# Fitting a helical minibinder to a STAS/SEC14 domain

A surface rich in leucine, valine and aromatic side chains poses a problem of fit. A binder must cover these nonpolar groups without crowding them, while leaving the charged residues among them either paired or in water. The target here, a STAS/SEC14 domain-containing protein from Bacteroidota, presents such a site, mostly on helices. All structures and binding outcomes below come from computation, with no experimental measurement behind them.

Target sequence: MIEKLKTYEGNSLALEVIDGFTETDEKLALKFFQEKIDEGYDHVNVLVKLDELKISHSEVKALVEDAKWTLGNYGQIGNIAVVANSNILKALVSLDALFFERLRKGYEERYFDISQLDEALQFIAPNP

Starting 84-residue minibinder: NEEIERLEEVKEVVEEGIELTRRKIRRIRRKRRYYRRLLRRDPSPEVRENAREVDLYYLALEEYYKLLREFLREVERKLERLRQ

Structure prediction before any mutation:
């Protein structure tokens, strides 16, 4: 299940995944992102918070499919924050950031621990 | 043209990502074998959890590798169309 963690009036989107990440959740996240683009923003900062549930094989595949969408749309995405408690996601975010920050100059992809949620929300705050 | 140049840069970045991911997969395969052998001798909760984390990381790297290769094919196909 996916929900908005915070509502922004600017070019930011913060989402929370609860009890696993499914294909339906991916479609809903894409819809929320497209709504921001349709409002006229040329790029959107994104935060995805995953609950403390351990990641399963199926959730790894769903998150990789979300990364595929991100690769196809990187020119419309600003800063990316992944908030979780997972060494696997930390490693994947670190790997992904090395390559795609070269393509998204001025923007970053960062992993935040669950305890760093406030820092993550500041990292994706609407551009001034 | 600028789109061809941009896609050439994307291609180079993705190719580097593929190579780095492949090296990480080789390293994690060795760590996977180590933990599988260790589990037979020491099935403690700590070793089970470490083995599980290594297996999940290996799965994630394999899926990420497949993703990058599929994306590279998409970039190459678009470049081919633009160069006609």
């Amino acid at each position: 299940m996916i929900e908005k963690l915070k509502t922004y009036e600017g070019n930011s989107l913060a989402l929370e995944v609860i009890d696993g990440f499914t294909e339906t959740d991916e479609k809903l996240a894409l819809k929320f992102f497209q709504e921001k683009i349709d409002e006229g923003y040329d790029h959107v900062n994104v935060l995805v918070k995953l609950d403390e549930l351990k990641i399963s094989h199926s959730e790894v595949k769903a998150l990789v499919e979300d990364a595929k969408w991100t690769l196809g749309n990187y020119g419309q995405i600003g800063n990316i924050a992944v908030v979780a408690n997972s060494n696997i996601l930390k490693a994947l975010v670190s790997l992904d950031a090395l390559f795609f920050e070269r393509l998204r100059k001025g923007y970053e992809e960062r992993y935040f621990d669950i305890s760093q949620l406030d820092e993550a929300l500041q990292f994706i705050a609407p551009n001034p | 043209n600028e789109e061809i140049e941009r896609l050439e840069e994307v291609k180079e970045v993705v190719e580097e990502g593929i190579e780095l991911t492949r090296r990480k997969i080789r390293r994690i395969r060795r760590k996977r074998r180590y933990y599988r052998r260790l589990l037979r001798r020491d099935p403690s909760p700590e070793v089970r959890e470490n083995a599980r984390e290594v297996d999940l990381y290996y799965l994630a790297l394999e899926e990420y590798y497949k993703l990058l290769r599929e994306f590279l094919r998409e970039v190459e196909r678009k470049l081919e169309r633009l160069r006609q």

On the binder's first helix, V10, V13 and L20 lie against the patch formed by target L95, F99 and L103. R6 hydrogen-bonds to target Y74, and E16 forms a salt bridge with target R102. On the second helix, L56, Y57 and A60 meet target I88, A91 and L92, while Y64 rests on target L95 and hydrogen-bonds to target D96. Farther along, L67 and F71 reach target L71, and E70 pairs with target K68.

Each step makes one or more swaps in the baseline, the best design so far. Swaps are carried forward only when they improve on it.

## Step 1. A60->G

With A60->G, predicted affinity rises. Alanine's methyl group on the second helix rests against target L92, which glycine only grazes. Other binder residues gain contacts: Y57 with target I88, L61 with target L92 and F71 with target T70. The salt bridge from E70 to target K68 is lost. Glycine usually costs helix stability, but here removing the methyl may let its neighbours settle closer to the target. G60 joins the baseline.

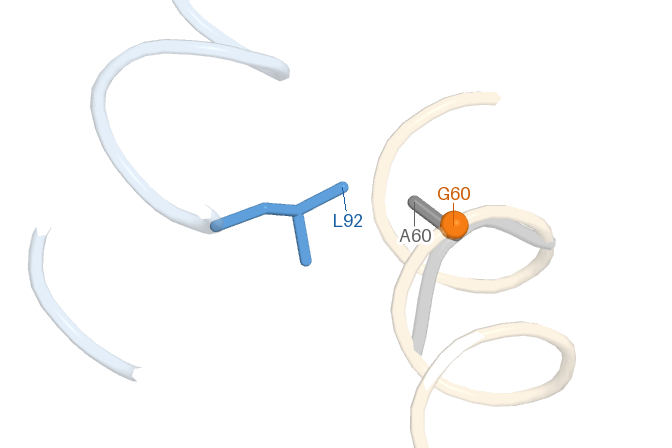
A60->G beside target L92, with the old binder laid onto the new pose, the old side chain in gray, the new in orange and the target in blue. Throughout, dashed lines are the polar contacts of just the one model drawn; the text counts only contacts that most of the models share.

## Step 2. R6->F

R6->F is predicted to destabilize the complex severely. Arginine, near the start of the first helix, hydrogen-bonds to target Y74. Phenylalanine cannot do so, and the variant has no reliable docked arrangement. This edge of the site seems to suit a flexible polar group better than a rigid ring.

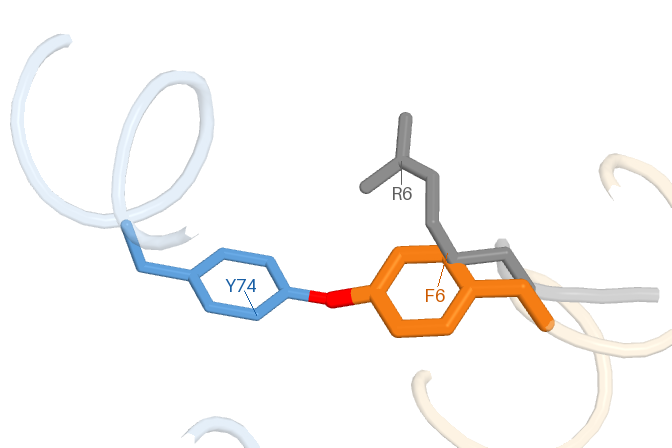
R6->F shown with target Y74.

## Step 3. L20->M + Y64->N

Predicted affinity falls sharply for L20->M + Y64->N. In the baseline, L20 covers target L95 and F99, while Y64 lies against target L95 and D96 and hydrogen-bonds to the latter. Methionine remains nonpolar, but asparagine has neither tyrosine's reach nor its broad face. The binder can no longer be placed with confidence, and either swap could be responsible.

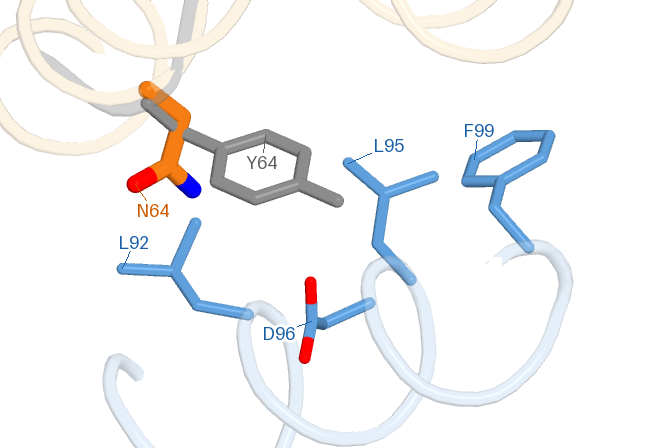
Y64->N near target L92, L95, D96 and F99, with the variant laid onto the earlier design's pose.

## Step 4. T21->W

The T21->W variant is predicted to bind more weakly. Threonine on the first helix just brushes target L95, whereas tryptophan presses on both target L95 and F99, and the binder shifts. E9 gains a salt bridge to target K105, V14 reaches target F99, and Y57 reaches target L92. However, V10 leaves target Y74, and Y64 loses its packing against target L95 and D96. The new contacts apparently fail to repay those displaced.

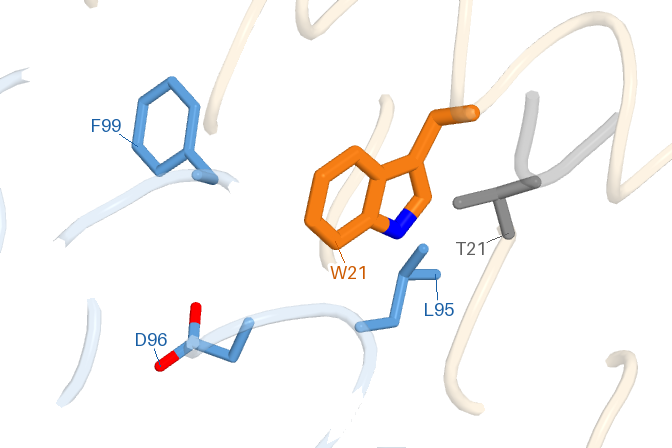
T21->W beside target L95, D96 and F99.

## Step 5. L20->E

L20->E lowers predicted affinity. Leucine covers target L95 and F99, but glutamate keeps only a glancing contact with target L95. Binder F71 also slips off target T70. A carboxylate is costly to remove from water, which probably makes it a poor cover for this nonpolar patch.

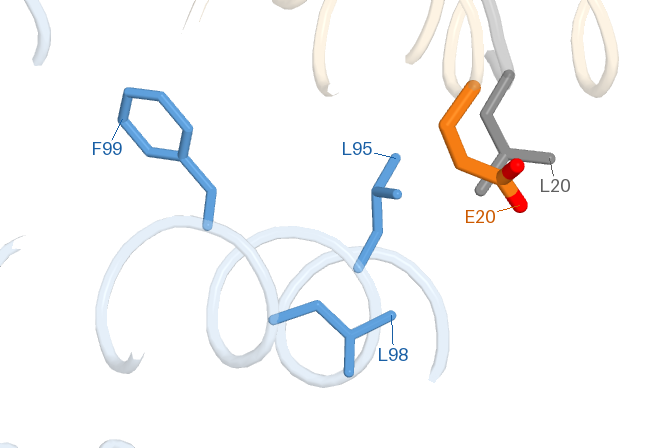
L20->E with target L95, L98 and F99.

## Step 6. T21->M

For T21->M, the predicted loss of affinity is large. Methionine might seem able to extend threonine's faint contact with target L95, yet no dependable model of the complex emerges. Bulk alone cannot explain this, since the larger tryptophan does less harm, and the contacts offer no clear reason.

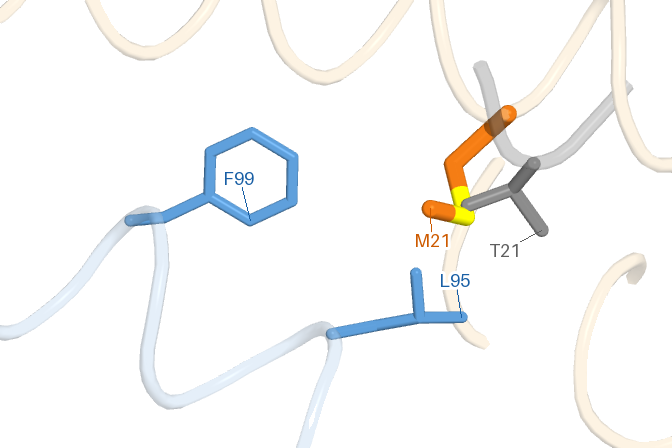
T21->M near target L95 and F99.

## Step 7. R6->F + E53->S

R6->F + E53->S is predicted to bind far more weakly, and its placement is uncertain. The first swap again removes the hydrogen-bond donor facing target Y74. The second shortens a residue on the second helix that only skims target I88. Since R6->F has a similar effect alone, we learn only that serine does not rescue it.

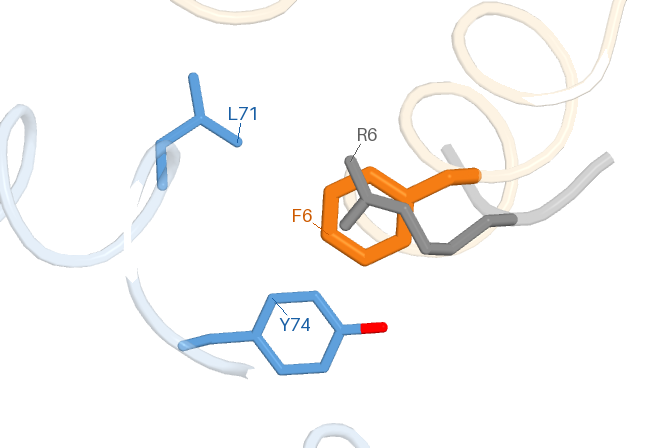
R6->F with target L71 and Y74.

## Step 8. V13->W + T21->D

Together, V13->W + T21->D strongly destabilize the predicted complex, leaving no convincing binding mode. V13 nestles among target F99, R102 and L103, where tryptophan may be too large. Aspartate brings a charge to the position that borders target L95. Position 21 has already proved sensitive, so the loss cannot be assigned to V13->W.

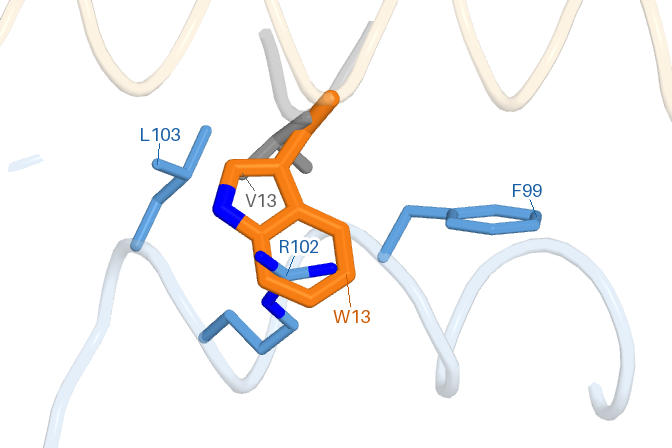
V13->W among target F99, R102 and L103, with the variant laid onto the earlier design's pose.

## Step 9. V10->I + Y64->Q

Predicted affinity drops steeply with V10->I + Y64->Q, and the docking becomes unreliable. V10 contacts target Y74 and L103, and isoleucine adds just one carbon. Glutamine could in principle hydrogen-bond to target D96, but it lacks the ring that Y64 lays over target L95. Losing that ring is a plausible cause, though the pairing leaves this unproven.

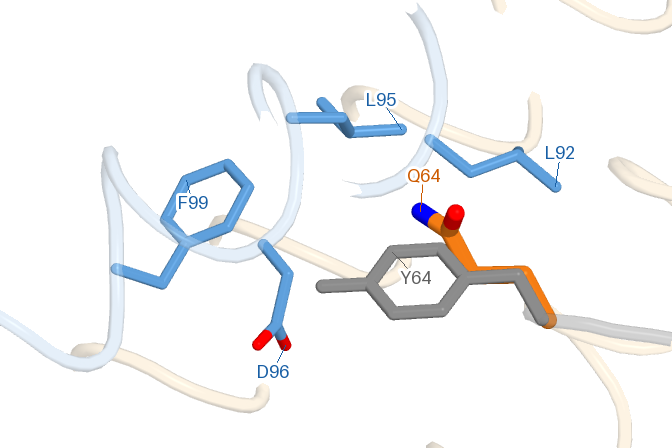
Y64->Q near target L92, L95, D96 and F99, with the variant laid onto the earlier design's pose.

## Step 10. Y64->V + F71->I

The Y64->V + F71->I variant is predicted to bind much more weakly. Both aromatic rings give way to smaller, β-branched side chains, which are less suited to helices. Valine cannot reproduce the hydrogen bond to target D96, and isoleucine offers less surface where F71 spans target A67, T70, L71 and F100. With no well-defined complex, this suggests that nonpolar character alone is insufficient at one or both positions.

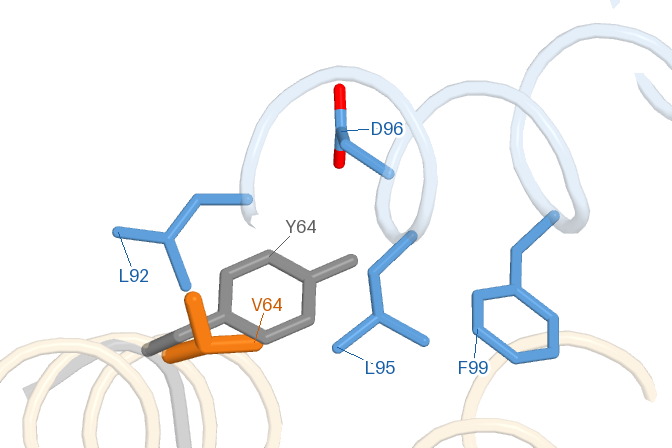
Y64->V beside target L92, L95, D96 and F99, with the variant laid onto the earlier design's pose.

## Step 11. V10->L + L67->F

V10->L + L67->F leaves predicted affinity essentially unchanged. Leucine at position 10 keeps valine's contacts with target Y74 and L103. Position 67 trades target L63 for target D66, A67 and T70, and binder Y57 picks up target L92. The larger side chains seem to be accommodated without net benefit, so the baseline stays as it is.

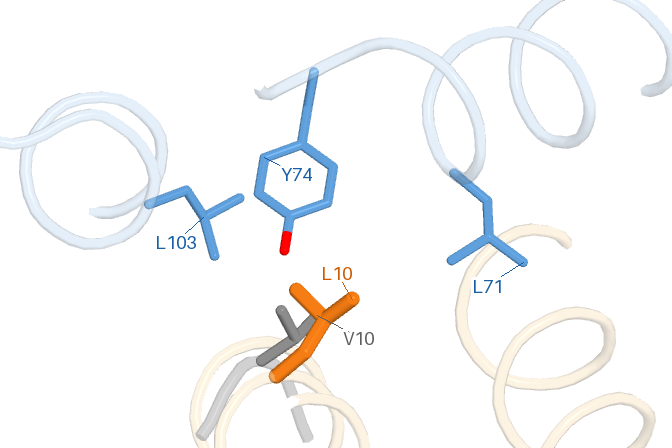
V10->L with target L71, Y74 and L103.

## Step 12. E53->W + L61->P

E53->W + L61->P causes a large fall in predicted affinity, with no trustworthy placement of the binder. Tryptophan adds bulk where glutamate hardly reaches target I88. Proline replaces a leucine that rests on target L92, and it cannot donate the backbone hydrogen bond that a helix needs. Distortion of the second helix is a likely explanation, although neither swap is tested alone.

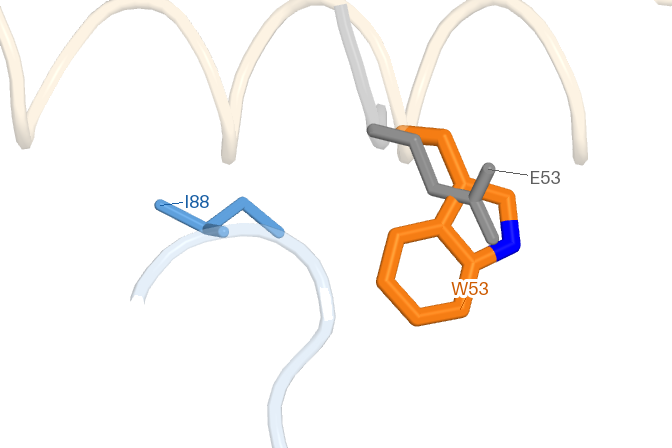
E53->W near target I88, with the variant laid onto the earlier design's pose.

## Step 13. R6->Y + V13->A

With R6->Y + V13->A, the complex is predicted to be far less stable. Tyrosine can hydrogen-bond, but may not reach target Y74 as arginine does. Alanine fills less of the space that V13 occupies among target F99, R102 and L103. The model settles on no credible arrangement, and either change could account for that.

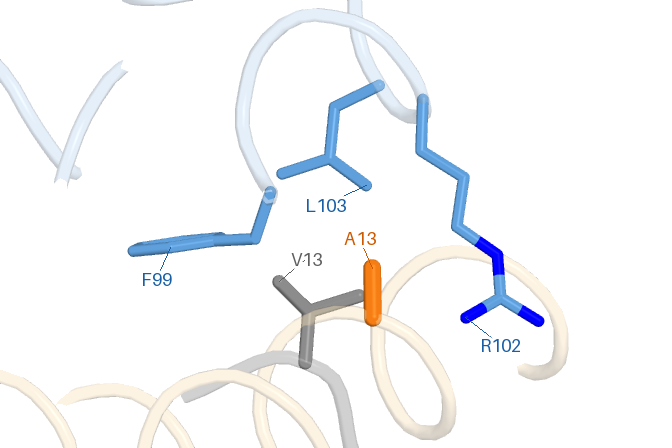
V13->A with target F99, R102 and L103.

## Step 14. G60->Q + F71->R

Predicted affinity is greatly reduced by G60->Q + F71->R. Glutamine puts a long side chain beside target L92, where even alanine is less favorable than glycine. Arginine introduces charge where F71 covers target A67, T70, L71 and F100. Crowding, charge burial or both could explain why the docked position is now in doubt.

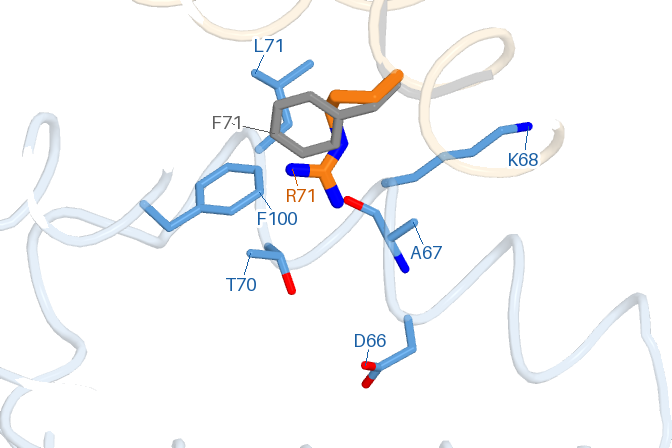
F71->R among target D66, A67, K68, T70, L71 and F100, with the variant laid onto the earlier design's pose.

## Step 15. E9->A + E74->M

E9->A + E74->M is predicted to weaken binding. Position 9 makes no lasting target contact before or after. E74 lies against target K68 and forms a salt bridge with it, whereas methionine finds no consistent partner. Binder L61 and F71 also lose their contacts with target L92 and T70, respectively. The missing charge pair is the more evident explanation, though E9->A may contribute.

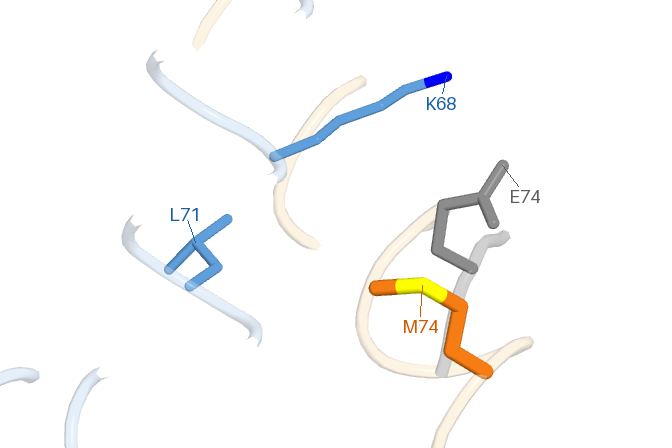
E74->M beside target K68 and L71.

## Step 16. K78->Y

K78->Y sharply lowers predicted affinity. Lysine, near the end of the second helix, makes only passing contact with target G72, yet with tyrosine the binder has no secure position on the target. So slight a contact does not explain so large an effect.

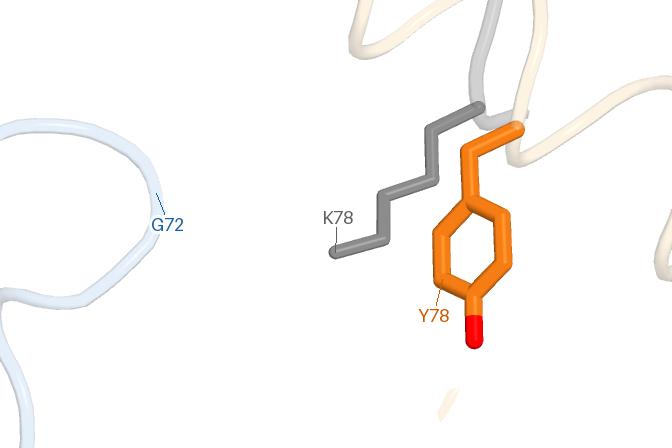
K78->Y near target G72.

## Step 17. L68->I

L68->I is predicted to destabilize the complex greatly, leaving its geometry unresolved. L68 has no persistent target contact in the baseline, so the interface gives no direct explanation. Isoleucine branches closer to the backbone and may disturb the second helix or its fit against the first.

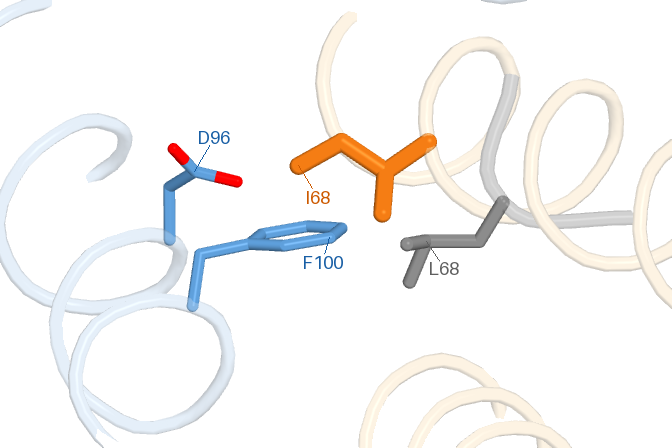
L68->I near target D96 and F100, with the variant laid onto the earlier design's pose.

## Step 18. V14->T + G17->H

The V14->T + G17->H variant is predicted to bind far more tightly. In the baseline, V14 has no regular target contact and G17 scarcely meets target F99. Now T14 rests on target F99, while H17 lies against target L95, L98 and F99 and hydrogen-bonds to the backbone of target L95. Histidine's flat, polar ring appears well suited to covering side chains while satisfying a backbone group, though the two swaps share the credit.

The binder also shifts, bringing Y57 onto target L92, L67 onto target A67 and F71 onto target F99. Packing is lost between V10 and target Y74, F71 and target T70, and E74 and target K68. Both swaps enter the baseline.

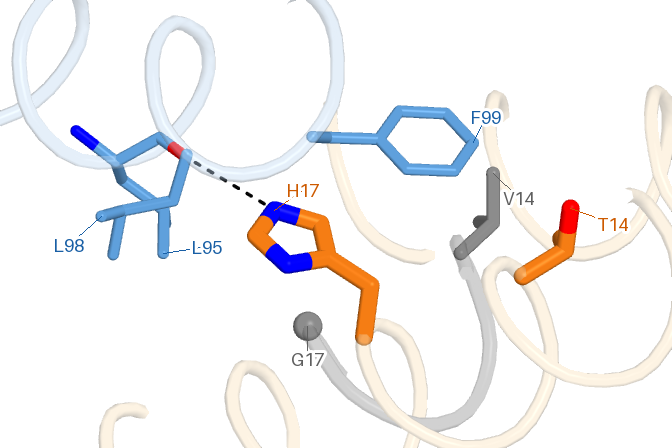
V14->T + G17->H with target L95, L98 and F99.

## Step 19. L59->Y + E63->L

L59->Y + E63->L raises predicted affinity. L59 contacts target H57, but the tyrosine replacing it has no stable target partner. Position 63 changes from a glutamate against target V64 to a leucine against target V60 and L63. Binder K66 also reaches target V60, L67 moves from target A67 to target L63, and R6 makes its hydrogen bond to target Y74. Replacing a charge with leucine beside nonpolar residues is the likelier source of the gain, but it is not isolated. Both swaps are kept.

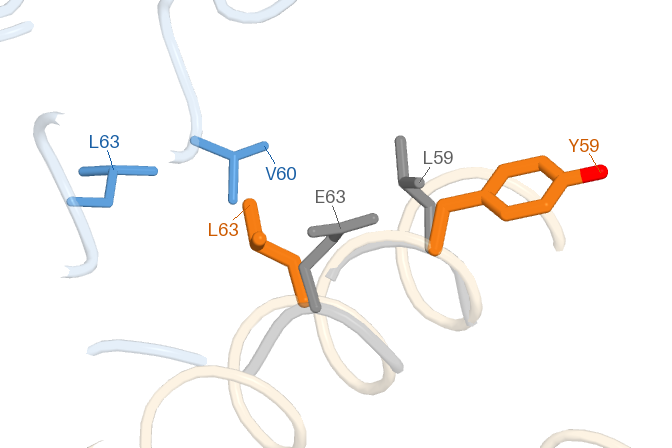
L59->Y + E63->L near target V60 and L63, with the old binder laid onto the new pose.

## The resulting design

The best design overall carries V14->T + G17->H + L59->Y + A60->G + E63->L. Its interface is modelled with confidence, and it is predicted to bind far more tightly than the starting design.

Final sequence: NEEIERLEEVKEVTEEHIELTRRKIRRIRRKRRYYRRLLRRDPSPEVRENAREVDLYYYGLELYYKLLREFLREVERKLERLRQ

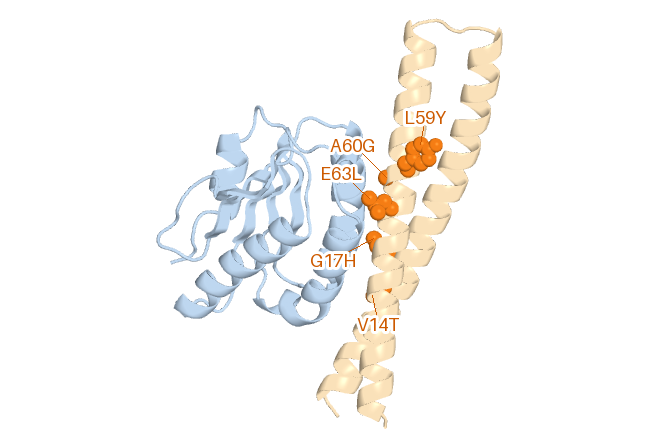
The whole final complex, with the target in pale blue, the binder in pale orange and side chains that differ from the start as orange spheres.

## What this target wants from a binder

The predictions favor close coverage of target L95, L98, F99 and L103. On the binder's first helix, that means modest aliphatic side chains at positions 10 and 13, leucine at 20, and the pairing of T14 with H17, whose ring both packs and hydrogen-bonds.

On the second helix, they favor glycine at 60, with Y57 and L61 covering target L92. Aromatic Y64 and F71 appear worth keeping, although every swap of either comes with another change. Leucine at 63, introduced alongside Y59, suits target V60 and L63. Around this nonpolar center, the models retain polar partners: R6 for target Y74, E16 for target R102, Y64 for target D96 and E74 beside target K68.

The predictions argue against a negative charge at binder position 20, phenylalanine at 6, tryptophan or methionine at 21 and, less directly, proline within the second helix. They also favor leaving L68 and K78 alone, since a residue with little target contact can still matter greatly to the modelled complex.